# Side-chain changes in an antibody Fv designed against a Roadblock/LAMTOR2 domain

The starting design is an antibody Fv modelled against a bacterial Roadblock/LAMTOR2 domain-containing protein. All structures and binding effects described here are computed, and none has been measured.

Target: MKIDDFTKIPRVLGAGLVSEDGFIIEGQAKFEYDTEKLGAIAARVVNRIKNSLGVAKASAIIYTKDNVLFLRDSADGIAFVICQKDANVGLVKIRLDKFA

Starting design: VH: QVQLQQSGAELAKPGASVNLSCKASGYTFTDYLMHWVKQRPGQGLEWIGYIDPQTGDISYNQQFKDKATLTADKSSSTAYMQLSRLTYEDSSVYYCARSALITFASPGGFDVWGTGTTVTVSS VL: DVLMTQIPLSLPVSLGDQASISCRSSQNSDDPFLLNPVEWYLQKPGQSPKLLIYKTSNRASGVPDRFSGSGSGTDFTLKISRVEAEDLGVYYCFQARPGSSTFGSGTKLEIK

Computed backbone of the complex, before any changes:
Amino acid sequence: MKIDDFTKIPRVLGAGLVSEDGFIIEGQAKFEYDTEKLGAIAARVVNRIKNSLGVAKASAIIYTKDNVLFLRDSADGIAFVICQKDANVGLVKIRLDKFA
Amino acid sequence: QVQLQQSGAELAKPGASVNLSCKASGYTFTDYLMHWVKQRPGQGLEWIGYIDPQTGDISYNQQFKDKATLTADKSSSTAYMQLSRLTYEDSSVYYCARSALITFASPGGFDVWGTGTTVTVSS
Amino acid sequence: DVLMTQIPLSLPVSLGDQASISCRSSQNSDDPFLLNPVEWYLQKPGQSPKLLIYKTSNRASGVPDRFSGSGSGTDFTLKISRVEAEDLGVYYCFQARPGSSTFGSGTKLEIK
Repeated sequence: MKIDDFTKIPRVLGAGLVSEDGFIIEGQAKFEYDTEKLGAIAARVVNRIKNSLGVAKASAIIYTKDNVLFLRDSADGIAFVICQKDANVGLVKIRLDKFA
Repeated sequence: QVQLQQSGAELAKPGASVNLSCKASGYTFTDYLMHWVKQRPGQGLEWIGYIDPQTGDISYNQQFKDKATLTADKSSSTAYMQLSRLTYEDSSVYYCARSALITFASPGGFDVWGTGTTVTVSS
Repeated sequence: DVLMTQIPLSLPVSLGDQASISCRSSQNSDDPFLLNPVEWYLQKPGQSPKLLIYKTSNRASGVPDRFSGSGSGTDFTLKISRVEAEDLGVYYCFQARPGSSTFGSGTKLEIK
């Protein structure tokens, strides 16, 4: 399953894969997202969790006013998925766990 | 070649409903969002909403949420818009237009438009 | 609701003139993850609109380099360096936002 396939899930607005240093590798979206900001945030959050807790892998689900953001370590980089608030969080998480 | 073929002109009475169609050809229908746009005679463009044919997700302009109903049929590669409870103010040309999903390296925008369907509401 | 205001509403020019059209959105995006770029469209009489500029400054395929777009935040501009007869028509800016995409009011480019 490619990260681009996440936009085929209802209520998903965009998905992408970033390197450990925060550069966008691939992805797609329904709106123009700031990929530099997203990459930097994804790398910073995941790396801070890993370093602070002393773990090899980390993930996060972040709720904002308008969106749900998923971040997850994977073999190919850090995955992010941006969803509407009414997205099926469980479905997105299950699909993201299978990503890698 | 990529085309959006819209249904023919509609004549309707106040209070009625009409169904407009937009048939896509020359590309993979489910890879693009389908938008609808209204233009009254001699006036500007108004965005009505879009449908994602892959997921069924719909987004409406708030002004049209009680007027327009968007659907899509994957098997026929056709998007539909129903306009309900027609008034004289609904007399317009209605366009469909596609937009690509934005890859982080590729363009966006409405790159292909239909030729428009004229709806006339009169008694 | 977001309004897109275009100035001027009518822009009379002579062929060969430079033209400049402004588009202003009524508010900044509240979503910290979105860029809210502007697209520009030209509609000639009796025709469907045609995409000229996407992502604020990128020319669509086949659009001459005399067209340029710029801007950020709430203020955006389309410039035509030397107006030709084929450039006449109505120009619209457009901004996509979740749930509130909107066209500008339009600017008619016409001969003096």

Binder residues carry the prefix H: (heavy chain) or L: (light chain), and target residues have none. Numbering is sequential along each chain and follows no antibody scheme.

The Fv sits over the target loop from Lys30 to Asp34. CDR-H2 forms salt bridges to Lys30 and neighboring Arg11, while CDR-H3 lies along the strand leading into the loop. Both chains surround Phe31. CDR-L1 hydrogen-bonds to the loop's backbone and reaches the helix beyond it. This design is the first baseline, the best design so far, from which each candidate is made and against which it is judged.

## 1. Changes at H:Phe104 and L:Lys55

This candidate changes H:phenylalanine 104 to glutamine and L:lysine 55 to asparagine, and predicted affinity falls. The phenylalanine in CDR-H3 covers Ile24, Gly27, Thr35 and Phe80, whereas glutamine keeps only Ile24. In CDR-L2, asparagine gives up the lysine's packing and salt bridge with Glu32. The pose shifts, breaking the backbone hydrogen bond from L:Phe33 to Asp34 and parting L:Pro37 from Glu32 and L:Pro98 from Phe31. Either change could be responsible.

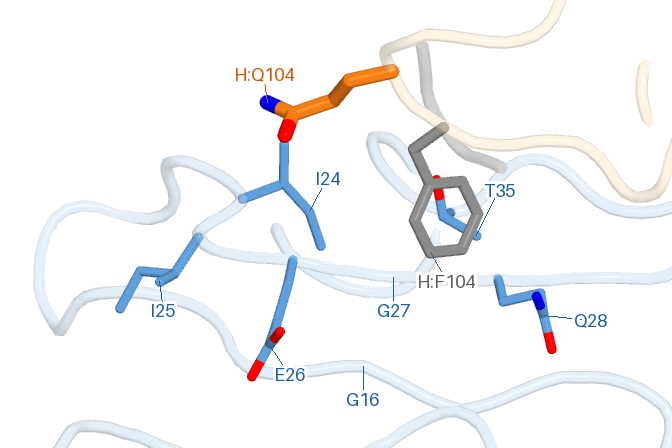
H:phenylalanine 104 (gray) to glutamine (orange), with target residues including Ile24, Gly27 and Thr35 in blue. Dashes in these pictures mark polar contacts in a single prediction; the text goes by what most predictions agree on, which may be fewer bonds.

## 2. Changes at H:Asp57 and L:Pro98

With H:aspartate 57 changed to valine and L:proline 98 to arginine, predicted affinity falls sharply. In the baseline, the CDR-H2 aspartate rests on Pro10, hydrogen-bonds to the Arg11 backbone and pairs with the positive charges of Arg11 and Lys30. The CDR-L3 proline lies against Phe31. Valine cannot supply those polar interactions, and arginine brings bulk and charge to a nonpolar contact. Both are plausible causes, but the candidate cannot be placed reliably on the target.

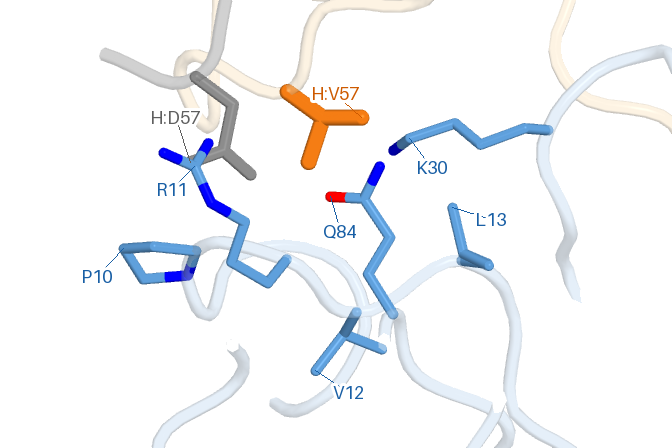
H:aspartate 57 to valine, shown with Pro10, Arg11 and Lys30.

## 3. Change at H:Phe104

Changing H:phenylalanine 104 to tryptophan leaves predicted affinity about the same. The larger ring keeps Ile24, Gly27 and Thr35, adds Gln28 and Ala29, and loses Phe80. The site appears to accommodate extra bulk without rewarding it, and the baseline keeps phenylalanine.

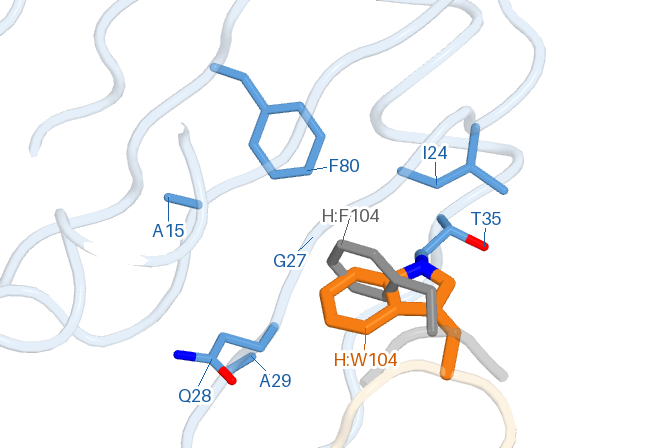
H:phenylalanine 104 to tryptophan, shown with Ile24, Gln28, Ala29, Thr35 and Phe80.

## 4. Change at H:Asp57

Predicted affinity falls steeply when H:aspartate 57 alone is changed to serine. Again, no dependable binding mode emerges. Serine can form hydrogen bonds, but it is shorter and uncharged, which suggests that Arg11 and Lys30 need a carboxylate partner. Losing that group could also explain candidate 2, leaving the effect of L:Arg98 unknown.

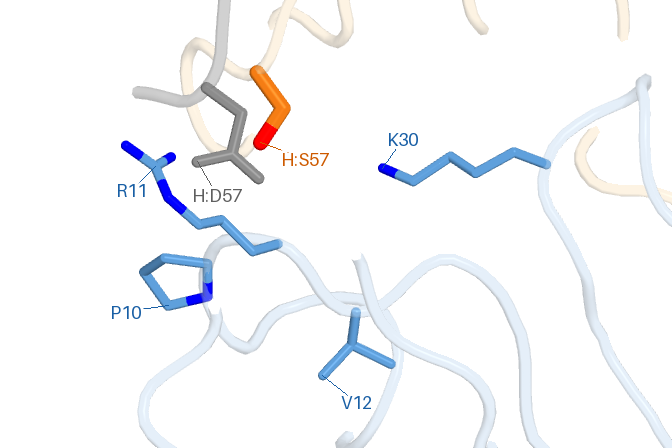
H:aspartate 57 to serine, shown with Pro10, Arg11, Val12 and Lys30.

## 5. Change at H:Leu101

The change of H:leucine 101 to lysine makes predicted affinity fall. This CDR-H3 leucine lies against Gln28 and Lys30, and the new side chain retains only Gln28. Leucine probably suits the hydrocarbon stem of Lys30, whereas another positive charge may be repelled.

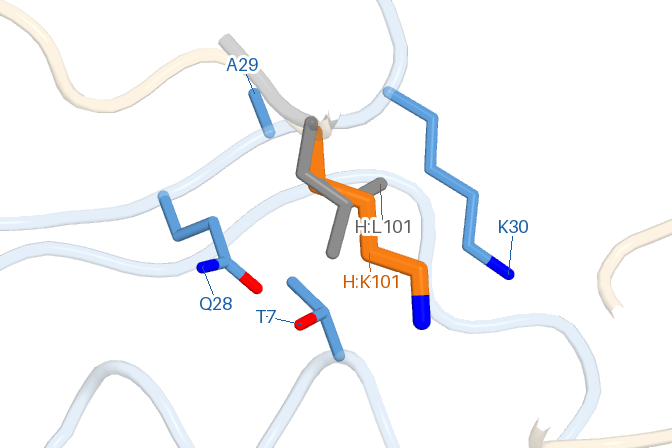
H:leucine 101 to lysine, shown with Thr7, Gln28, Ala29 and Lys30.

## 6. Changes at H:Thr103 and L:Leu34

Here H:threonine 103 to histidine is paired with L:leucine 34 to tyrosine, and predicted affinity falls. Either residue at H:103 only grazes the target. In CDR-L1, the leucine leans on Tyr33, but its replacement finds no lasting contact. L:Phe33 also loses Tyr33 and its backbone bond to Asp34, and L:Pro32 loses its hydrogen bond to Lys37, although L:Leu35 now meets that lysine. A displaced CDR-L1 is a likely cause, though neither change is tested alone.

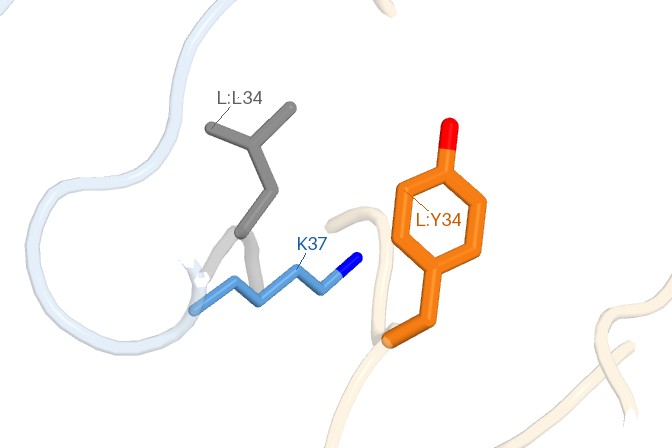
L:leucine 34 to tyrosine, shown with Lys37 and with the previous binder superimposed on the new pose.

## 7. Change at H:Ile102

When H:isoleucine 102 is changed to lysine, predicted affinity holds roughly level. The backbone hydrogen bond to Ala29 survives, as does the contact with Glu32. Lysine trades packing against Phe31 for a salt bridge to Glu32, and these effects may cancel. The change is not carried forward.

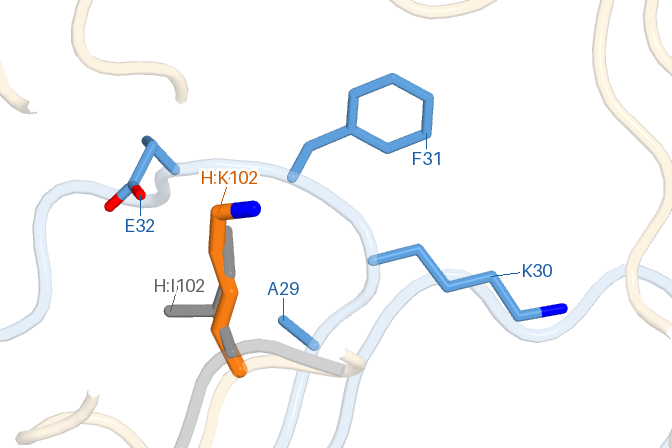
H:isoleucine 102 to lysine, shown with Ala29, Lys30, Phe31 and Glu32.

## 8. Changes at H:Phe104 and L:Ala96

This candidate changes H:phenylalanine 104 to leucine and L:alanine 96 to leucine, and predicted affinity rises. Of the phenylalanine's partners, H:Leu104 keeps only Ile24, and elsewhere L:Phe33 loses Leu69. In CDR-L3, L:Leu96 meets Phe31 as the alanine does, perhaps burying more of the ring. The contacts do not reveal the source of the gain. Both changes enter the baseline.

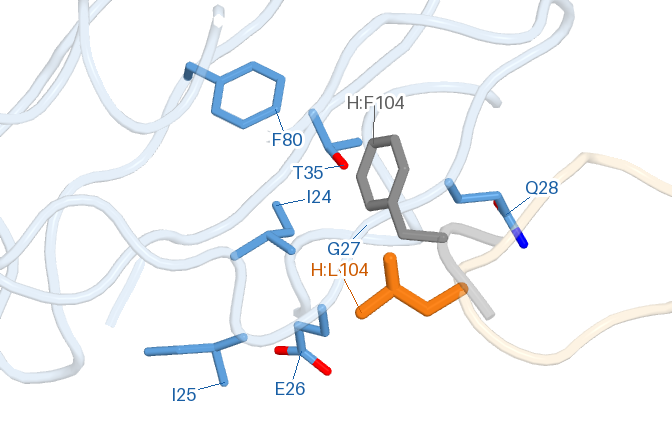
H:phenylalanine 104 to leucine, shown with Ile24, Gly27, Thr35 and Phe80.

## 9. Change at H:Leu104

With H:leucine 104 changed back to phenylalanine, predicted affinity falls. Each side chain rests on Ile24 alone, so the contacts offer no explanation. Because L:Leu96 stays in place, however, this candidate isolates a predicted preference for leucine over phenylalanine at H:104. The baseline keeps the leucine.

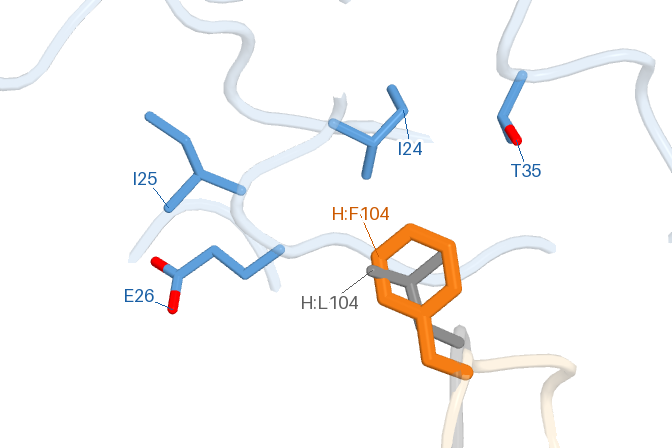
H:leucine 104 to phenylalanine, shown with Ile24, Ile25, Glu26 and Thr35.

## 10. Changes at H:Asp52 and L:Leu35

Changing H:aspartate 52 to leucine and L:leucine 35 to valine brings a fall in predicted affinity. The aspartate's salt bridge to Lys30 gives way to a glancing contact. L:Leu35 lies along Glu32, Tyr33 and Asp34 and bonds to the Glu32 backbone, while valine merely brushes Lys37. Phe31 gains H:His35, H:Trp47 and L:Phe94 as neighbors, but other packing against Pro10, Glu32 and Tyr33 disappears. Each site loses a polar interaction, so either could contribute.

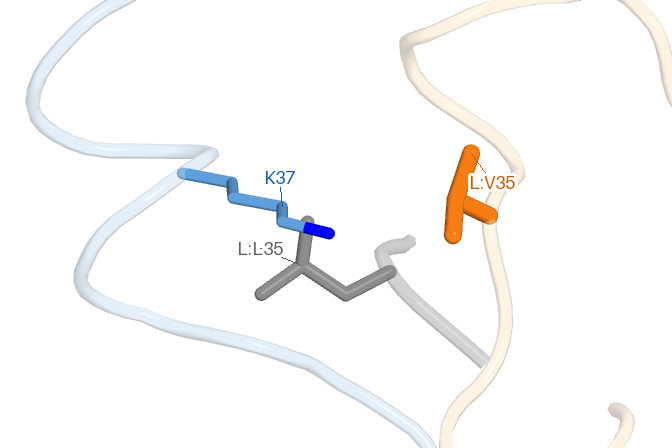
L:leucine 35 to valine, shown with Lys37 and with the previous binder superimposed on the new pose.

## 11. Changes at H:Thr103 and H:Leu104

The candidate combines H:threonine 103 to asparagine with H:leucine 104 to phenylalanine, and predicted affinity falls. Threonine sits against Gln28 in this baseline, whereas asparagine scarcely reaches it. Phenylalanine extends beyond Ile24 to Glu26, Gly27, Thr35 and Phe80. The fall despite this wider footprint agrees with candidate 9, and the asparagine's share remains unknown.

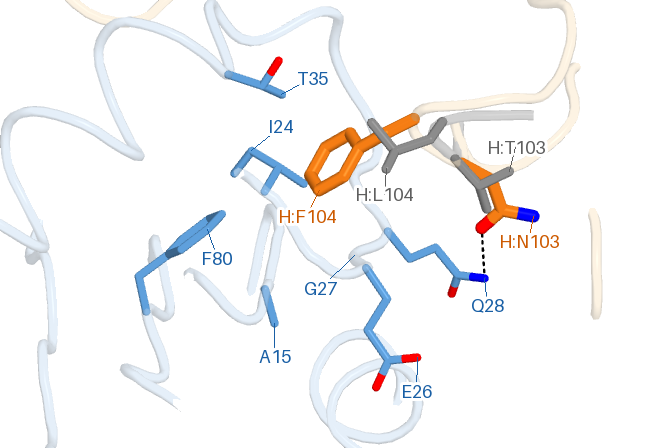
H:leucine 104 to phenylalanine and H:threonine 103 to asparagine, shown with Ile24, Gly27, Gln28, Thr35 and Phe80.

## 12. Changes at H:Tyr50 and L:Asp30

After H:tyrosine 50 is changed to glutamine and L:aspartate 30 to glutamate, predicted affinity is essentially unchanged. The tyrosine's packing against Phe31 dwindles to a faint touch, and glutamate does not keep the salt bridge that the aspartate makes with Lys65 in this baseline. These interactions may contribute little, although opposing effects cannot be excluded. Neither change is kept.

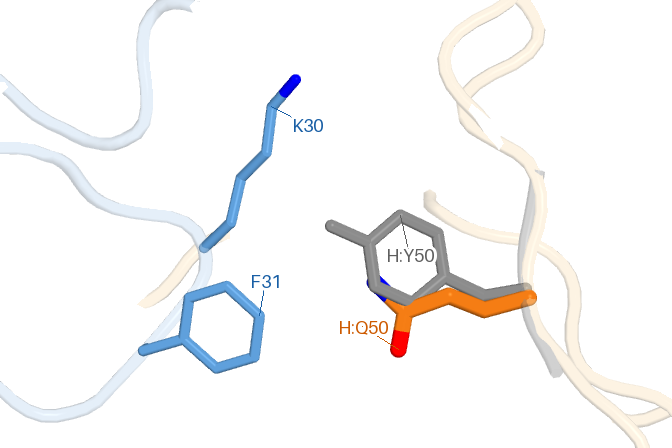
H:tyrosine 50 to glutamine, shown with Lys30 and Phe31.

## 13. Change at H:Ile102

Changing H:isoleucine 102 to tyrosine produces a large fall in predicted affinity. Tyrosine preserves the backbone bond to Ala29 and the packing against Phe31 and Glu32, and it adds Lys30, so lost contacts are not the explanation. Since flexible lysine is tolerated in candidate 7, a broad, rigid ring may crowd this central position.

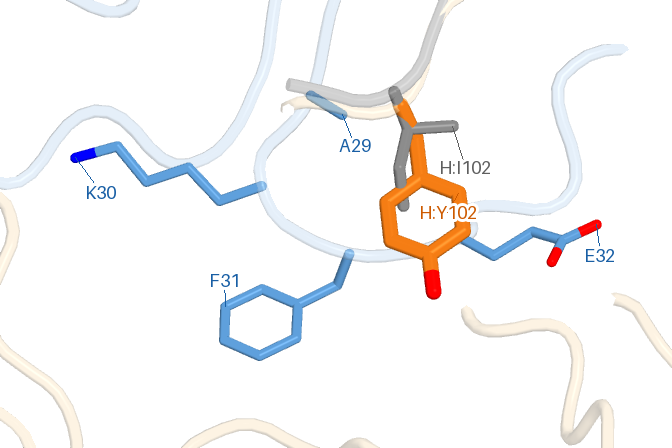
H:isoleucine 102 to tyrosine, shown with Ala29, Lys30, Phe31 and Glu32.

## 14. Change at H:Ala105

With H:alanine 105 changed to asparagine, predicted affinity rises. Neither residue touches the target consistently, so direct contacts cannot account for the result. Asparagine might influence the shape of CDR-H3 or suit contact with solvent better. This candidate becomes the baseline.

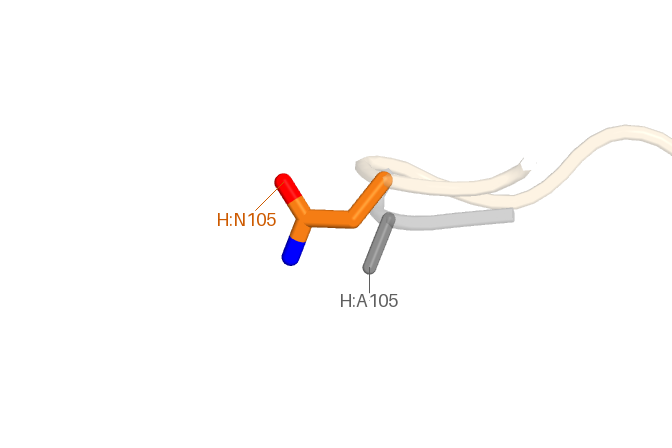
H:alanine 105 to asparagine, with no target residue near enough to appear.

## 15. Change at L:Phe33

When L:phenylalanine 33 is changed to tryptophan, predicted affinity falls. In the current baseline, the phenylalanine nestles among Tyr33, Leu38 and Thr64. Tryptophan keeps Tyr33, Leu38 and the backbone bond to Asp34, and exchanges Thr64 for Ile41 and Leu69. Those contacts look reasonable, so a poorer fit of the larger ring is only a conjecture.

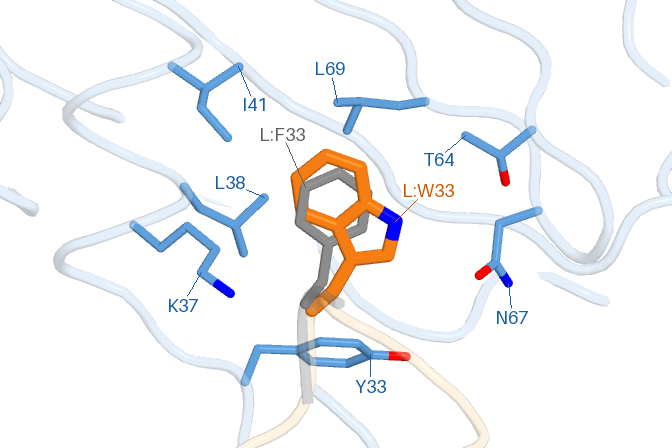
L:phenylalanine 33 to tryptophan, shown with Tyr33, Leu38, Ile41, Thr64 and Leu69.

## 16. Changes at H:Thr55 and H:Leu101

Together, H:threonine 55 to valine and H:leucine 101 to phenylalanine make predicted affinity fall. Valine still meets Lys8 and Pro10, phenylalanine still meets Gln28 and Lys30, and H:Asp52 gains packing against Lys30. The contacts leave the fall unexplained, and either the missing hydroxyl or the added ring could lie behind it.

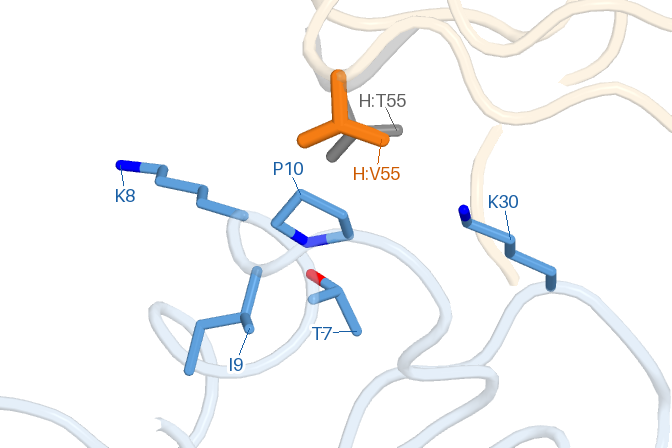
H:threonine 55 to valine, shown with Lys8, Pro10 and Lys30.

## 17. Change at H:Thr55

This candidate changes H:threonine 55 to methionine, and predicted affinity falls sharply. Methionine holds on to Lys8 but loses Pro10, while L:Phe33 picks up Lys37. Threonine's compact shape and hydroxyl may help organize the CDR-H2 turn between H:Asp52 and H:Asp57, an inference that also fits candidate 16. The baseline stands.

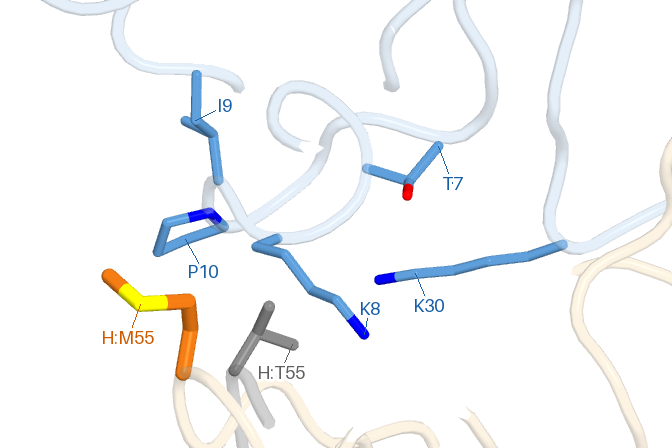
H:threonine 55 to methionine, shown with Lys8, Pro10 and Lys30.

## The final design

The best design is candidate 14, whose predicted affinity is far above that of the start. It carries H:phenylalanine 104 to leucine, H:alanine 105 to asparagine and L:alanine 96 to leucine.

Final design: VH: QVQLQQSGAELAKPGASVNLSCKASGYTFTDYLMHWVKQRPGQGLEWIGYIDPQTGDISYNQQFKDKATLTADKSSSTAYMQLSRLTYEDSSVYYCARSALITLNSPGGFDVWGTGTTVTVSS VL: DVLMTQIPLSLPVSLGDQASISCRSSQNSDDPFLLNPVEWYLQKPGQSPKLLIYKTSNRASGVPDRFSGSGSGTDFTLKISRVEAEDLGVYYCFQLRPGSSTFGSGTKLEIK

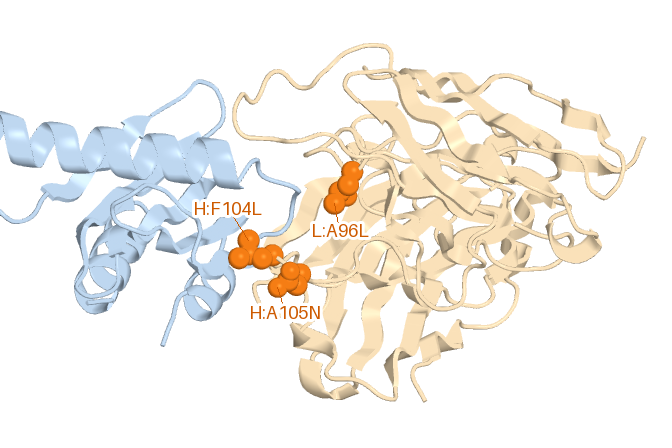
The final complex, with the target in pale blue, the binder in pale orange and the side chains that differ from the start as orange spheres.

## What this target wants from a binder

The predictions favor acidic side chains facing Arg11 and Lys30. The evidence is strongest for H:Asp57, where even serine is very costly, while H:Asp52 is tested only alongside another change. Between them, a compact threonine at H:55 suits Lys8 and Pro10.

In CDR-H3, they favor medium-sized aliphatic residues: H:Leu101 against Gln28 and Lys30, H:Ile102 against Phe31 and Glu32, and H:Leu104 against Ile24 and Glu26. Lysine is tolerated at H:102, where it can pair with Glu32, but is disfavored at H:101, beside Lys30. Asparagine is preferred to alanine at H:105, apparently through an indirect effect.

In the light chain, the favored design keeps the backbone bonds from L:Phe33 to Asp34 and from L:Leu35 to Glu32, with those side chains and L:Leu34 gathered around Tyr33. Nonpolar L:Leu96 and L:Pro98 flank Phe31, although neither has its contribution isolated.

The predictions argue against neutralizing H:Asp57, disturbing CDR-L1, or introducing larger side chains such as methionine at H:55, tyrosine at H:102 and tryptophan at L:33. On this surface, touching more target residues is a poor guide to higher predicted affinity.